# Shaping a minibinder against a Providencia Sel1 repeat protein

Target, a Sel1 repeat protein from Providencia: MTSLFKKLQRFLGVTSPDLLPLNELMLNAKSGDAQAQYQIATLYDVGEGVEEDEAKAIEWYLKAATQGHSQAQYMMGMMCETSEHLSIESHRALEWFLKSAAQGNSDALGHLEAIGYSNKK

Starting binder, 79 residues: KRRRRYRRILLRFNRARERAGGSLSRDELIDLLVAAIAKELGETDRSSYARLRDELRPEAGSNPFSPAFIRKFVKRVLA

Folding the sequences together gives this model.
Amino acid sequence: MTSLFKKLQRFLGVTSPDLLPLNELMLNAKSGDAQAQYQIATLYDVGEGVEEDEAKAIEWYLKAATQGHSQAQYMMGMMCETSEHLSIESHRALEWFLKSAAQGNSDALGHLEAIGYSNKK
Amino acid sequence: KRRRRYRRILLRFNRARERAGGSLSRDELIDLLVAAIAKELGETDRSSYARLRDELRPEAGSNPFSPAFIRKFVKRVLA
Repeated sequence: MTSLFKKLQRFLGVTSPDLLPLNELMLNAKSGDAQAQYQIATLYDVGEGVEEDEAKAIEWYLKAATQGHSQAQYMMGMMCETSEHLSIESHRALEWFLKSAAQGNSDALGHLEAIGYSNKK
Repeated sequence: KRRRRYRRILLRFNRARERAGGSLSRDELIDLLVAAIAKELGETDRSSYARLRDELRPEAGSNPFSPAFIRKFVKRVLA
């Protein structure tokens, strides 16, 4: 057995010792902490520690994104492209990606490059 | 449904990168991406991990990973 396999188990979320307890994270998110809001959203998105709920994930991503959280803005862009809950909002994905990229977010910059977006616009 | 899985794989990968603290070698990035894909597919046994890693390494290209590469690879694996 290799240490790589144990790393795999840890990264796959069998345990997540780097995250605050869910109740503490939720209290911080409700008090307006944008990083906590982003983190709560990711838990609902992948179903870690809570039952997977894409609609709740979007609600929390949006709260963080409207406060300027660049990774949450990137995720709002991805949700606009991929979620049935936002199917009529798909045209707004670019707006979110641009907000995220303006803050230097590497995932958003990479996504804009991948879809062929020009900086002049 | 495949586009949703792709988004979730990217999320798992990015969360793992954040936990790792940012300065990762190419091989470490490959391992994290394999782990993210394996988790989303529900194929987290050792042989599935080895298979995915063997498929990914020849195509990963140079550093850093791009969302475009990840999207193409995941789309092929999920097909």

The site has three parts. Binder helix 1 lies across a central surface where target acids D45, E52 and E54 adjoin target methionines M75, M78 and M79. Helices 2 and 3 face the target's hydrophobic N-terminal helix, and helix 4 sits near target G110 to A114.

All structures and binding effects here are computed, not measured. Mutations always refer to the binder, and each round starts from the current lead, the best design so far.

## The central surface and its edges

Problem: What does R7S+R8H+R15H do in helix 1?

Solution: Predicted binding is reduced, so the starting design stays. These arginines form salt bridges with target D45, E54, E52 and E48. Losing that charge pairing is a plausible cause, though the variant cannot be placed reliably.

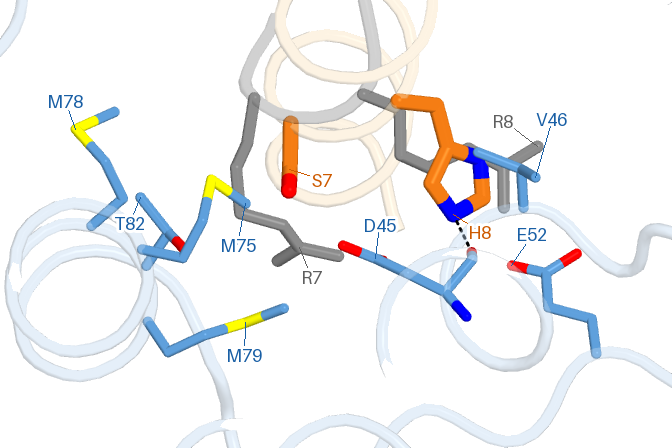
R7S+R8H near target D45, E52 and M78, with old side chains gray, new ones orange and target residues blue. The close-ups each come from a single predicted structure, whose polar contacts are dashed; the text follows the consensus of the predictions, so the two can differ.

Problem: How does R15L+L32A+R46E, spread over three helices, fare?

Solution: Predicted affinity increases, making this the current lead. Binder position 15 trades its salt bridge with target E48 for packing against target T42. Binder A32 still meets target F11, and E46 keeps target F5 while adding a hydrogen bond to target T2. Any of these could contribute.

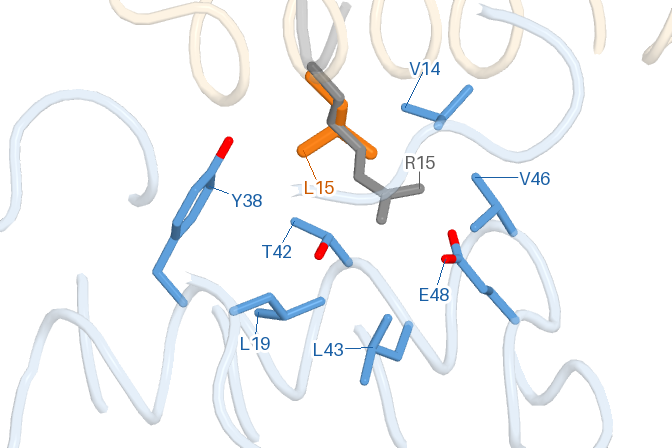
R15L beside target Y38, T42 and E48.

Problem: What follows from L11E+R17L+E46L?

Solution: The set is predicted to be neutral and is dropped. Binder E11 hydrogen-bonds to target Y61 but approaches the like charge of target D45, while L17 forfeits the salt bridge to target D107. Gains and losses may cancel.

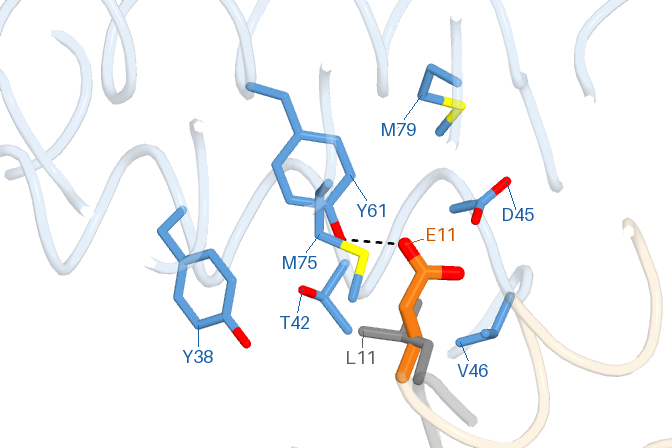
L11E among target T42, D45, Y61 and M75.

Problem: What is the effect of R7K+L15D+K39E, in helices 1 and 2?

Solution: Predicted affinity decreases sharply, and the current lead stands. No dependable complex emerges. Lysine may not reproduce the hydrogen bonding of binder R7, and added acids may suit this acidic target poorly.

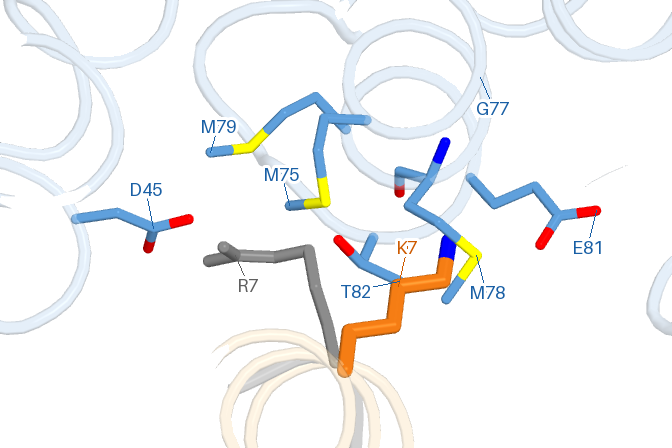
R7K laid onto the earlier design's pose, near target D45, M78 and T82.

Problem: And R7I+R19N+E28V, in the same helices?

Solution: This is a far poorer predicted binder and is discarded. Its placement is uncertain, but isoleucine cannot form salt bridges with target D45 and E54, nor valine with target R10.

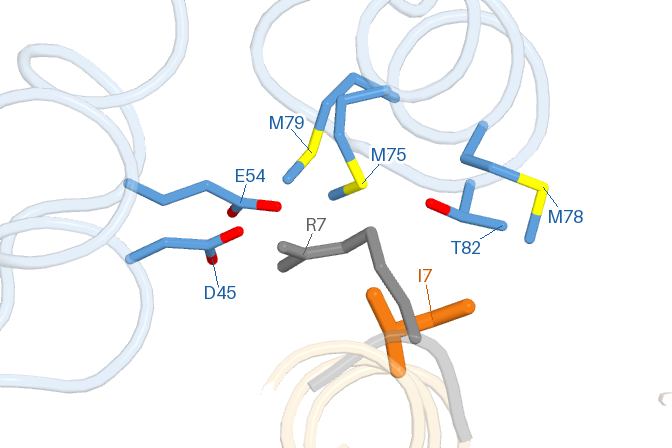
R7I near target D45, E54 and M79.

Problem: What comes of N14S+S66N, in helix 1 and a loop?

Solution: The pair is predicted to be beneficial and is carried forward. Binder S14 keeps the hydrogen bond to target D107 and adds one to target Q71, suggesting that a small hydroxyl suits this polar spot. Binder N66 makes no lasting contact, although its contribution is not tested separately.

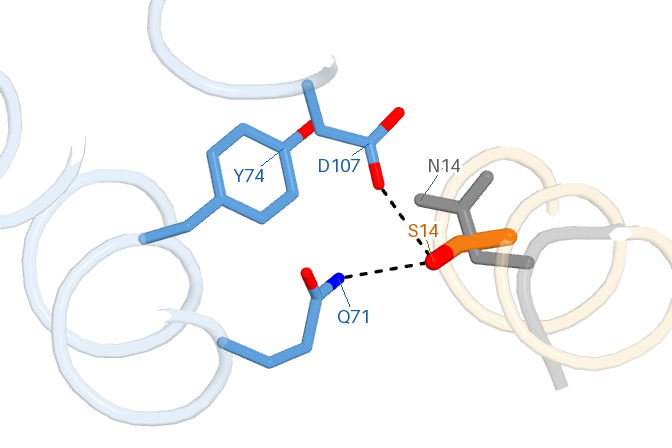
N14S with target Q71, Y74 and D107.

## The N-terminal helix and the acidic patch

Problem: How does R3K+A35Q+Y49F compare?

Solution: Predicted binding is essentially unchanged, so the current lead stays. Binder K3 rests on target T82 as arginine does. Along the target's N-terminal helix, binder position 35 moves from target F11 to L8 and L12, which binder position 49 gives up. Packing seems merely redistributed.

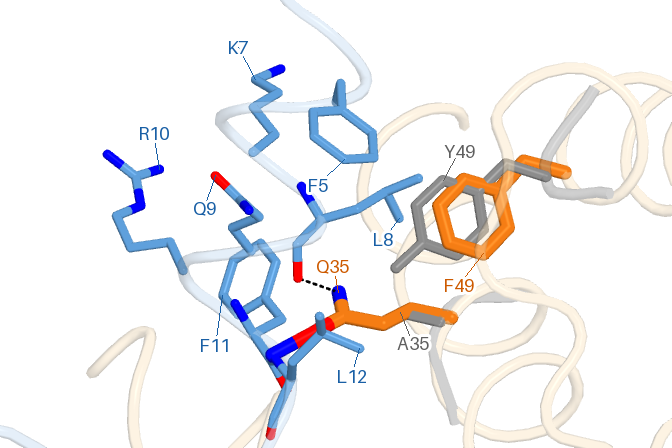
A35Q+Y49F against target F5, L8, F11 and L12.

Problem: What about R3K+Y49F alone?

Solution: It is predicted to be neutral and is not kept. Binder F49 touches target L8 but no longer target F5 or L12, at no evident net cost.

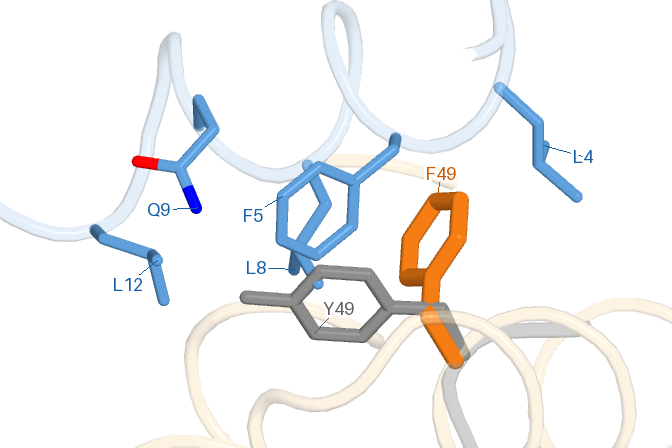
Y49F near target F5, L8 and L12.

Problem: What happens with R12Y+R19F+A68V, in helices 1 and 4?

Solution: These mutations are expected to hurt and are set aside. Binder F19 finds target F11, L12 and V14, but binder position 12 loses its salt bridge to target E48 and the binder shifts. The new hydrophobic packing apparently does not compensate.

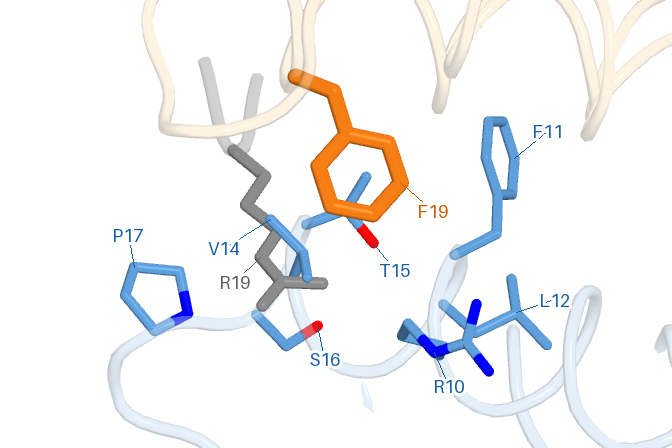
R19F beside target F11, L12, V14 and P17.

Problem: Where does R4K+A20S, in helix 1, leave the design?

Solution: Predicted affinity holds about level, and the current lead remains. Binder K4 preserves the salt bridges to target E52 and E54, so either positive side chain seems to serve. Binder S20 only grazes target R10 and F11.

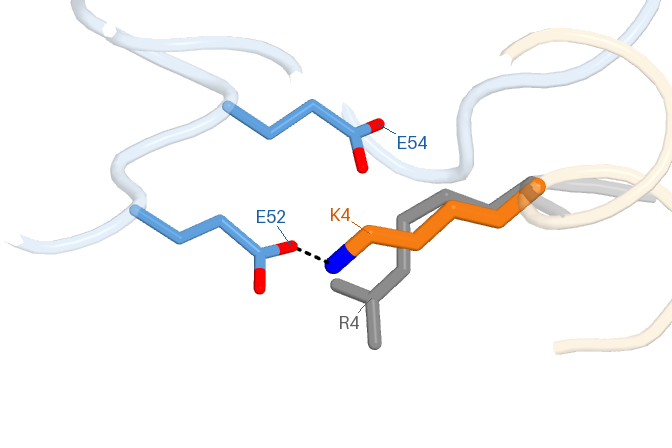
R4K facing target E52 and E54.

Problem: What does D45N+F69K do in a binder loop and helix 4?

Solution: Predicted binding is improved, and both mutations join the current lead. Binder D45 only brushes target F5, and neither new residue makes a persistent contact. Binder R71 gains packing on target H111, but the contacts offer no clear explanation.

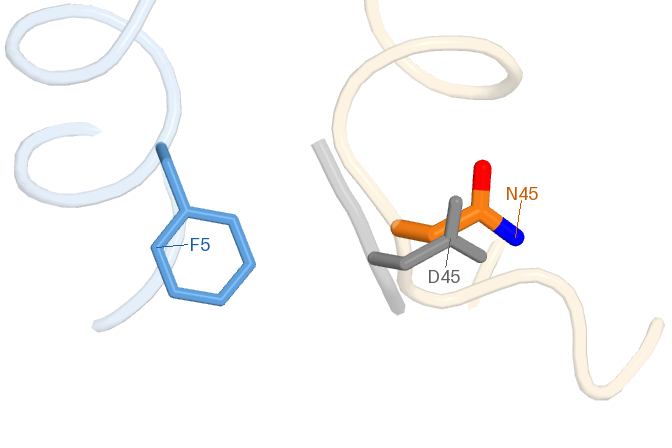
The binder's D45N near target F5.

Problem: How does helix 1 respond to R7K+L11M+A16S?

Solution: The set is predicted to be strongly deleterious and is rejected. Binder K7 retains the salt bridges to target D45 and E54 but loses target M75 and T82, including the hydrogen bond. Binder M11 swaps target T42 for V46. Charge alone may be insufficient at position 7, though the other mutations could share the blame.

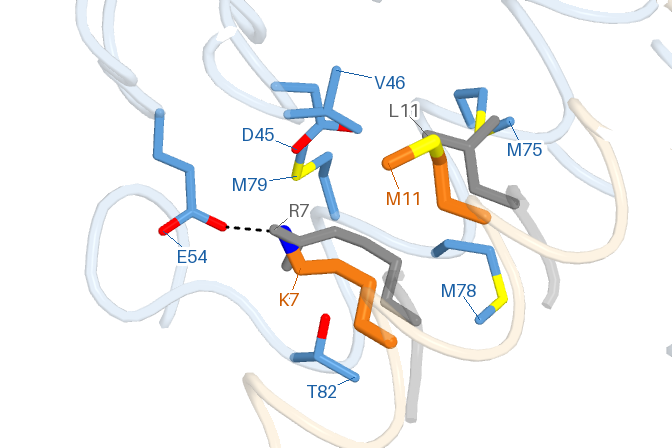
R7K+L11M among target D45, E54, M75 and T82.

Problem: What does R4K+A20S do when repeated on the current lead?

Solution: Predicted binding is again about unchanged, and the pair is left out. Binder K4 forms a salt bridge with target E52, which R4 only skims in this model, without evident benefit.

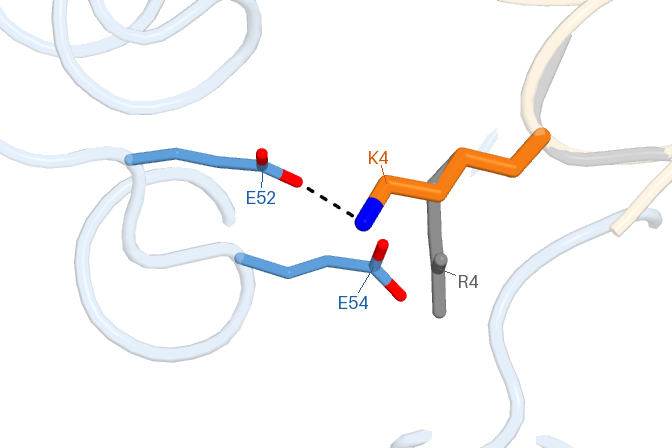
R4K alongside target E52 and E54.

## The flanks and the methionine patch

Problem: What results from R3K+Y49F+A68V?

Solution: This is a better predicted binder and becomes the current lead. Binder V68 extends alanine's packing on target A114 to target E113, and binder F49 adds target L12. The earlier neutral R3K+Y49F hints that valine matters, but the background has changed, and A68V also appears in a losing set.

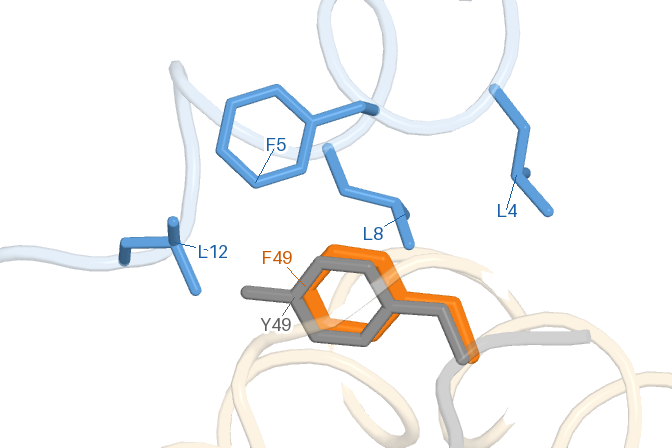
Y49F against target L4, F5, L8 and L12.

Problem: How does K1S+D27E+T44E, in loops and helix 2, fare?

Solution: It is expected to help and is adopted. Binder E44 packs against target L12, which threonine scarcely reaches, and binder V34 and A35 gain packing on the same target helix. Binder S1 and E27 make no stable contact. A snugger fit around that helix may explain the gain.

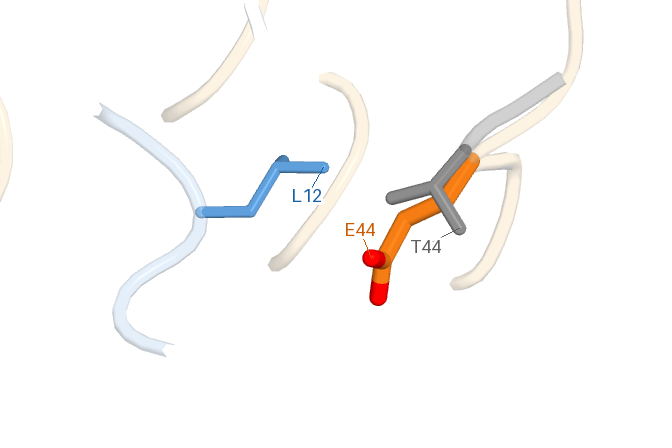
T44E next to target L12.

Problem: What is the outcome of K3I+R7I+A35E?

Solution: Predicted binding is greatly reduced, so the current lead is retained. Binder I7 lacks arginine's salt bridges and hardly reaches target M75 and M78, I3 leaves target T82, and the binder shifts. Binder E35 also brings charge to a hydrophobic surface, another possible cost.

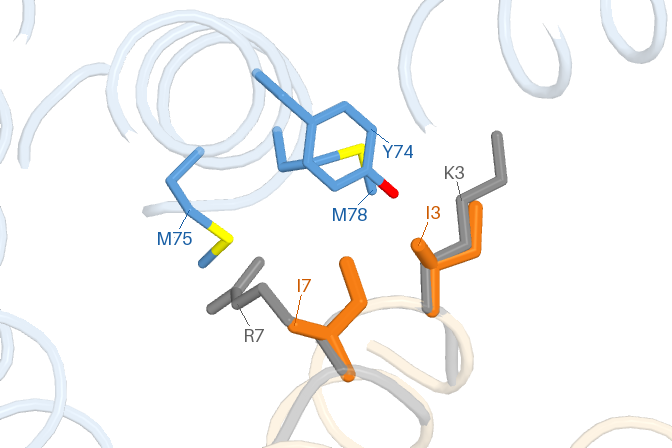
R7I+K3I near target Y74, M75 and M78, with the old binder laid onto the new pose.

Problem: What does E46K+P67L do in helices 3 and 4?

Solution: Predicted affinity decreases, and the pair is dropped. Binder K46 meets target M1 and F5, and L67 keeps proline's contact with target G110, so local contacts do not explain it. Elsewhere, binder R4 loses target E54 and binder V34 loses target L8.

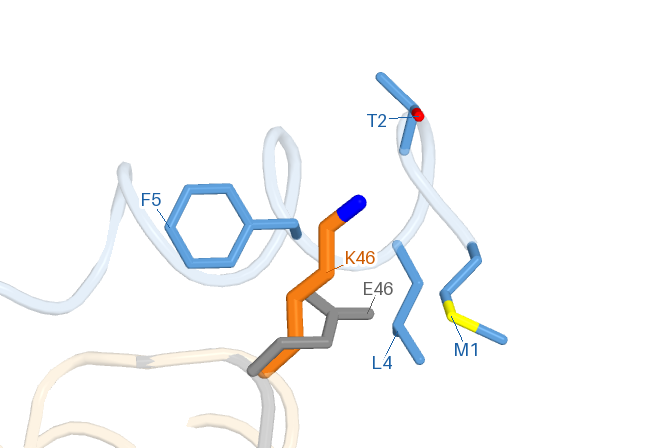
E46K near target M1, T2, L4 and F5.

Problem: How does L24M+V34A, in a loop and helix 2, compare?

Solution: The pair is predicted to be neutral and is not adopted. Binder M24 covers target F11 as leucine does. Binder A34 releases target L8, perhaps offset by new packing such as binder K39 on target L12.

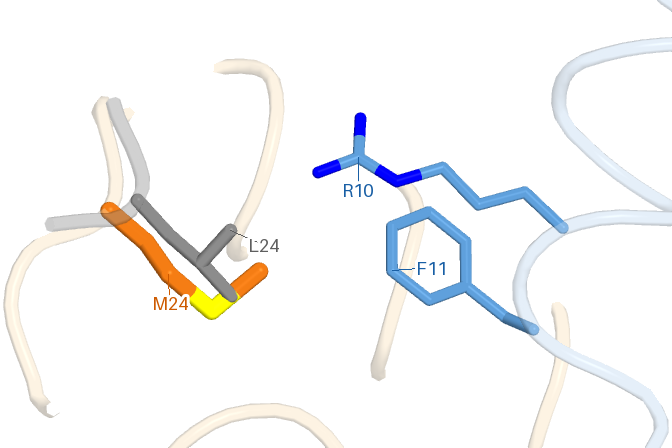
L24M beside target R10 and F11.

## The whole interface

The best design, a far better predicted binder than the start: SRKRRYRRILLRFSLARERAGGSLSREELIDALVAAIAKELGEENESSFARLRDELRPEAGSNPFNPVKIRKFVKRVLA

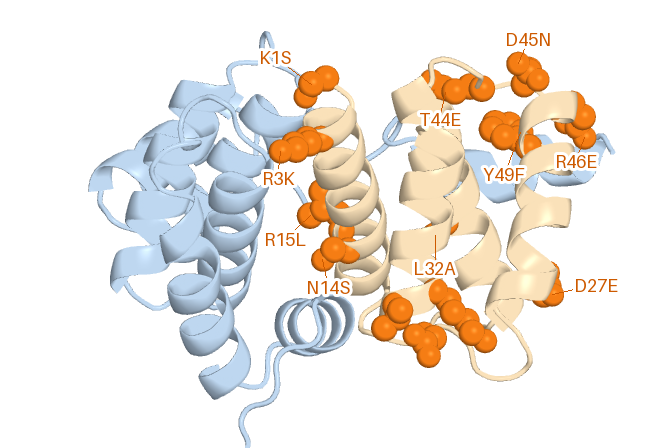
The final complex, with the target pale blue, the binder pale orange and side chains that differ from the start as orange spheres.

At the centre, the predictions favor arginine at binder position 7, where it pairs with target D45 and E54, lies on the methionines and hydrogen-bonds to target T82. Every set replacing it fares worse, even with lysine, although it is never changed alone. Around it, the favored design has positive side chains at binder positions 4, 8, 12 and 17 facing target acids, leucines at 11 and 15 against target T42, and a small hydrogen-bonding residue at 14.

On the flanks, the predictions favor nonpolar cover for target L4, F5, L8, F11 and L12, with small residues at binder positions 32 and 35 and an aromatic ring at 49. Binder E28 pairs with target R10, and binder V68 and R71 hold the opposite edge.

The predictions argue against replacing binder R7 or stripping several positive charges from helix 1. More tentatively, they disfavor acids at binder positions 15 and 35, and aromatic rings at 12 and 19 together.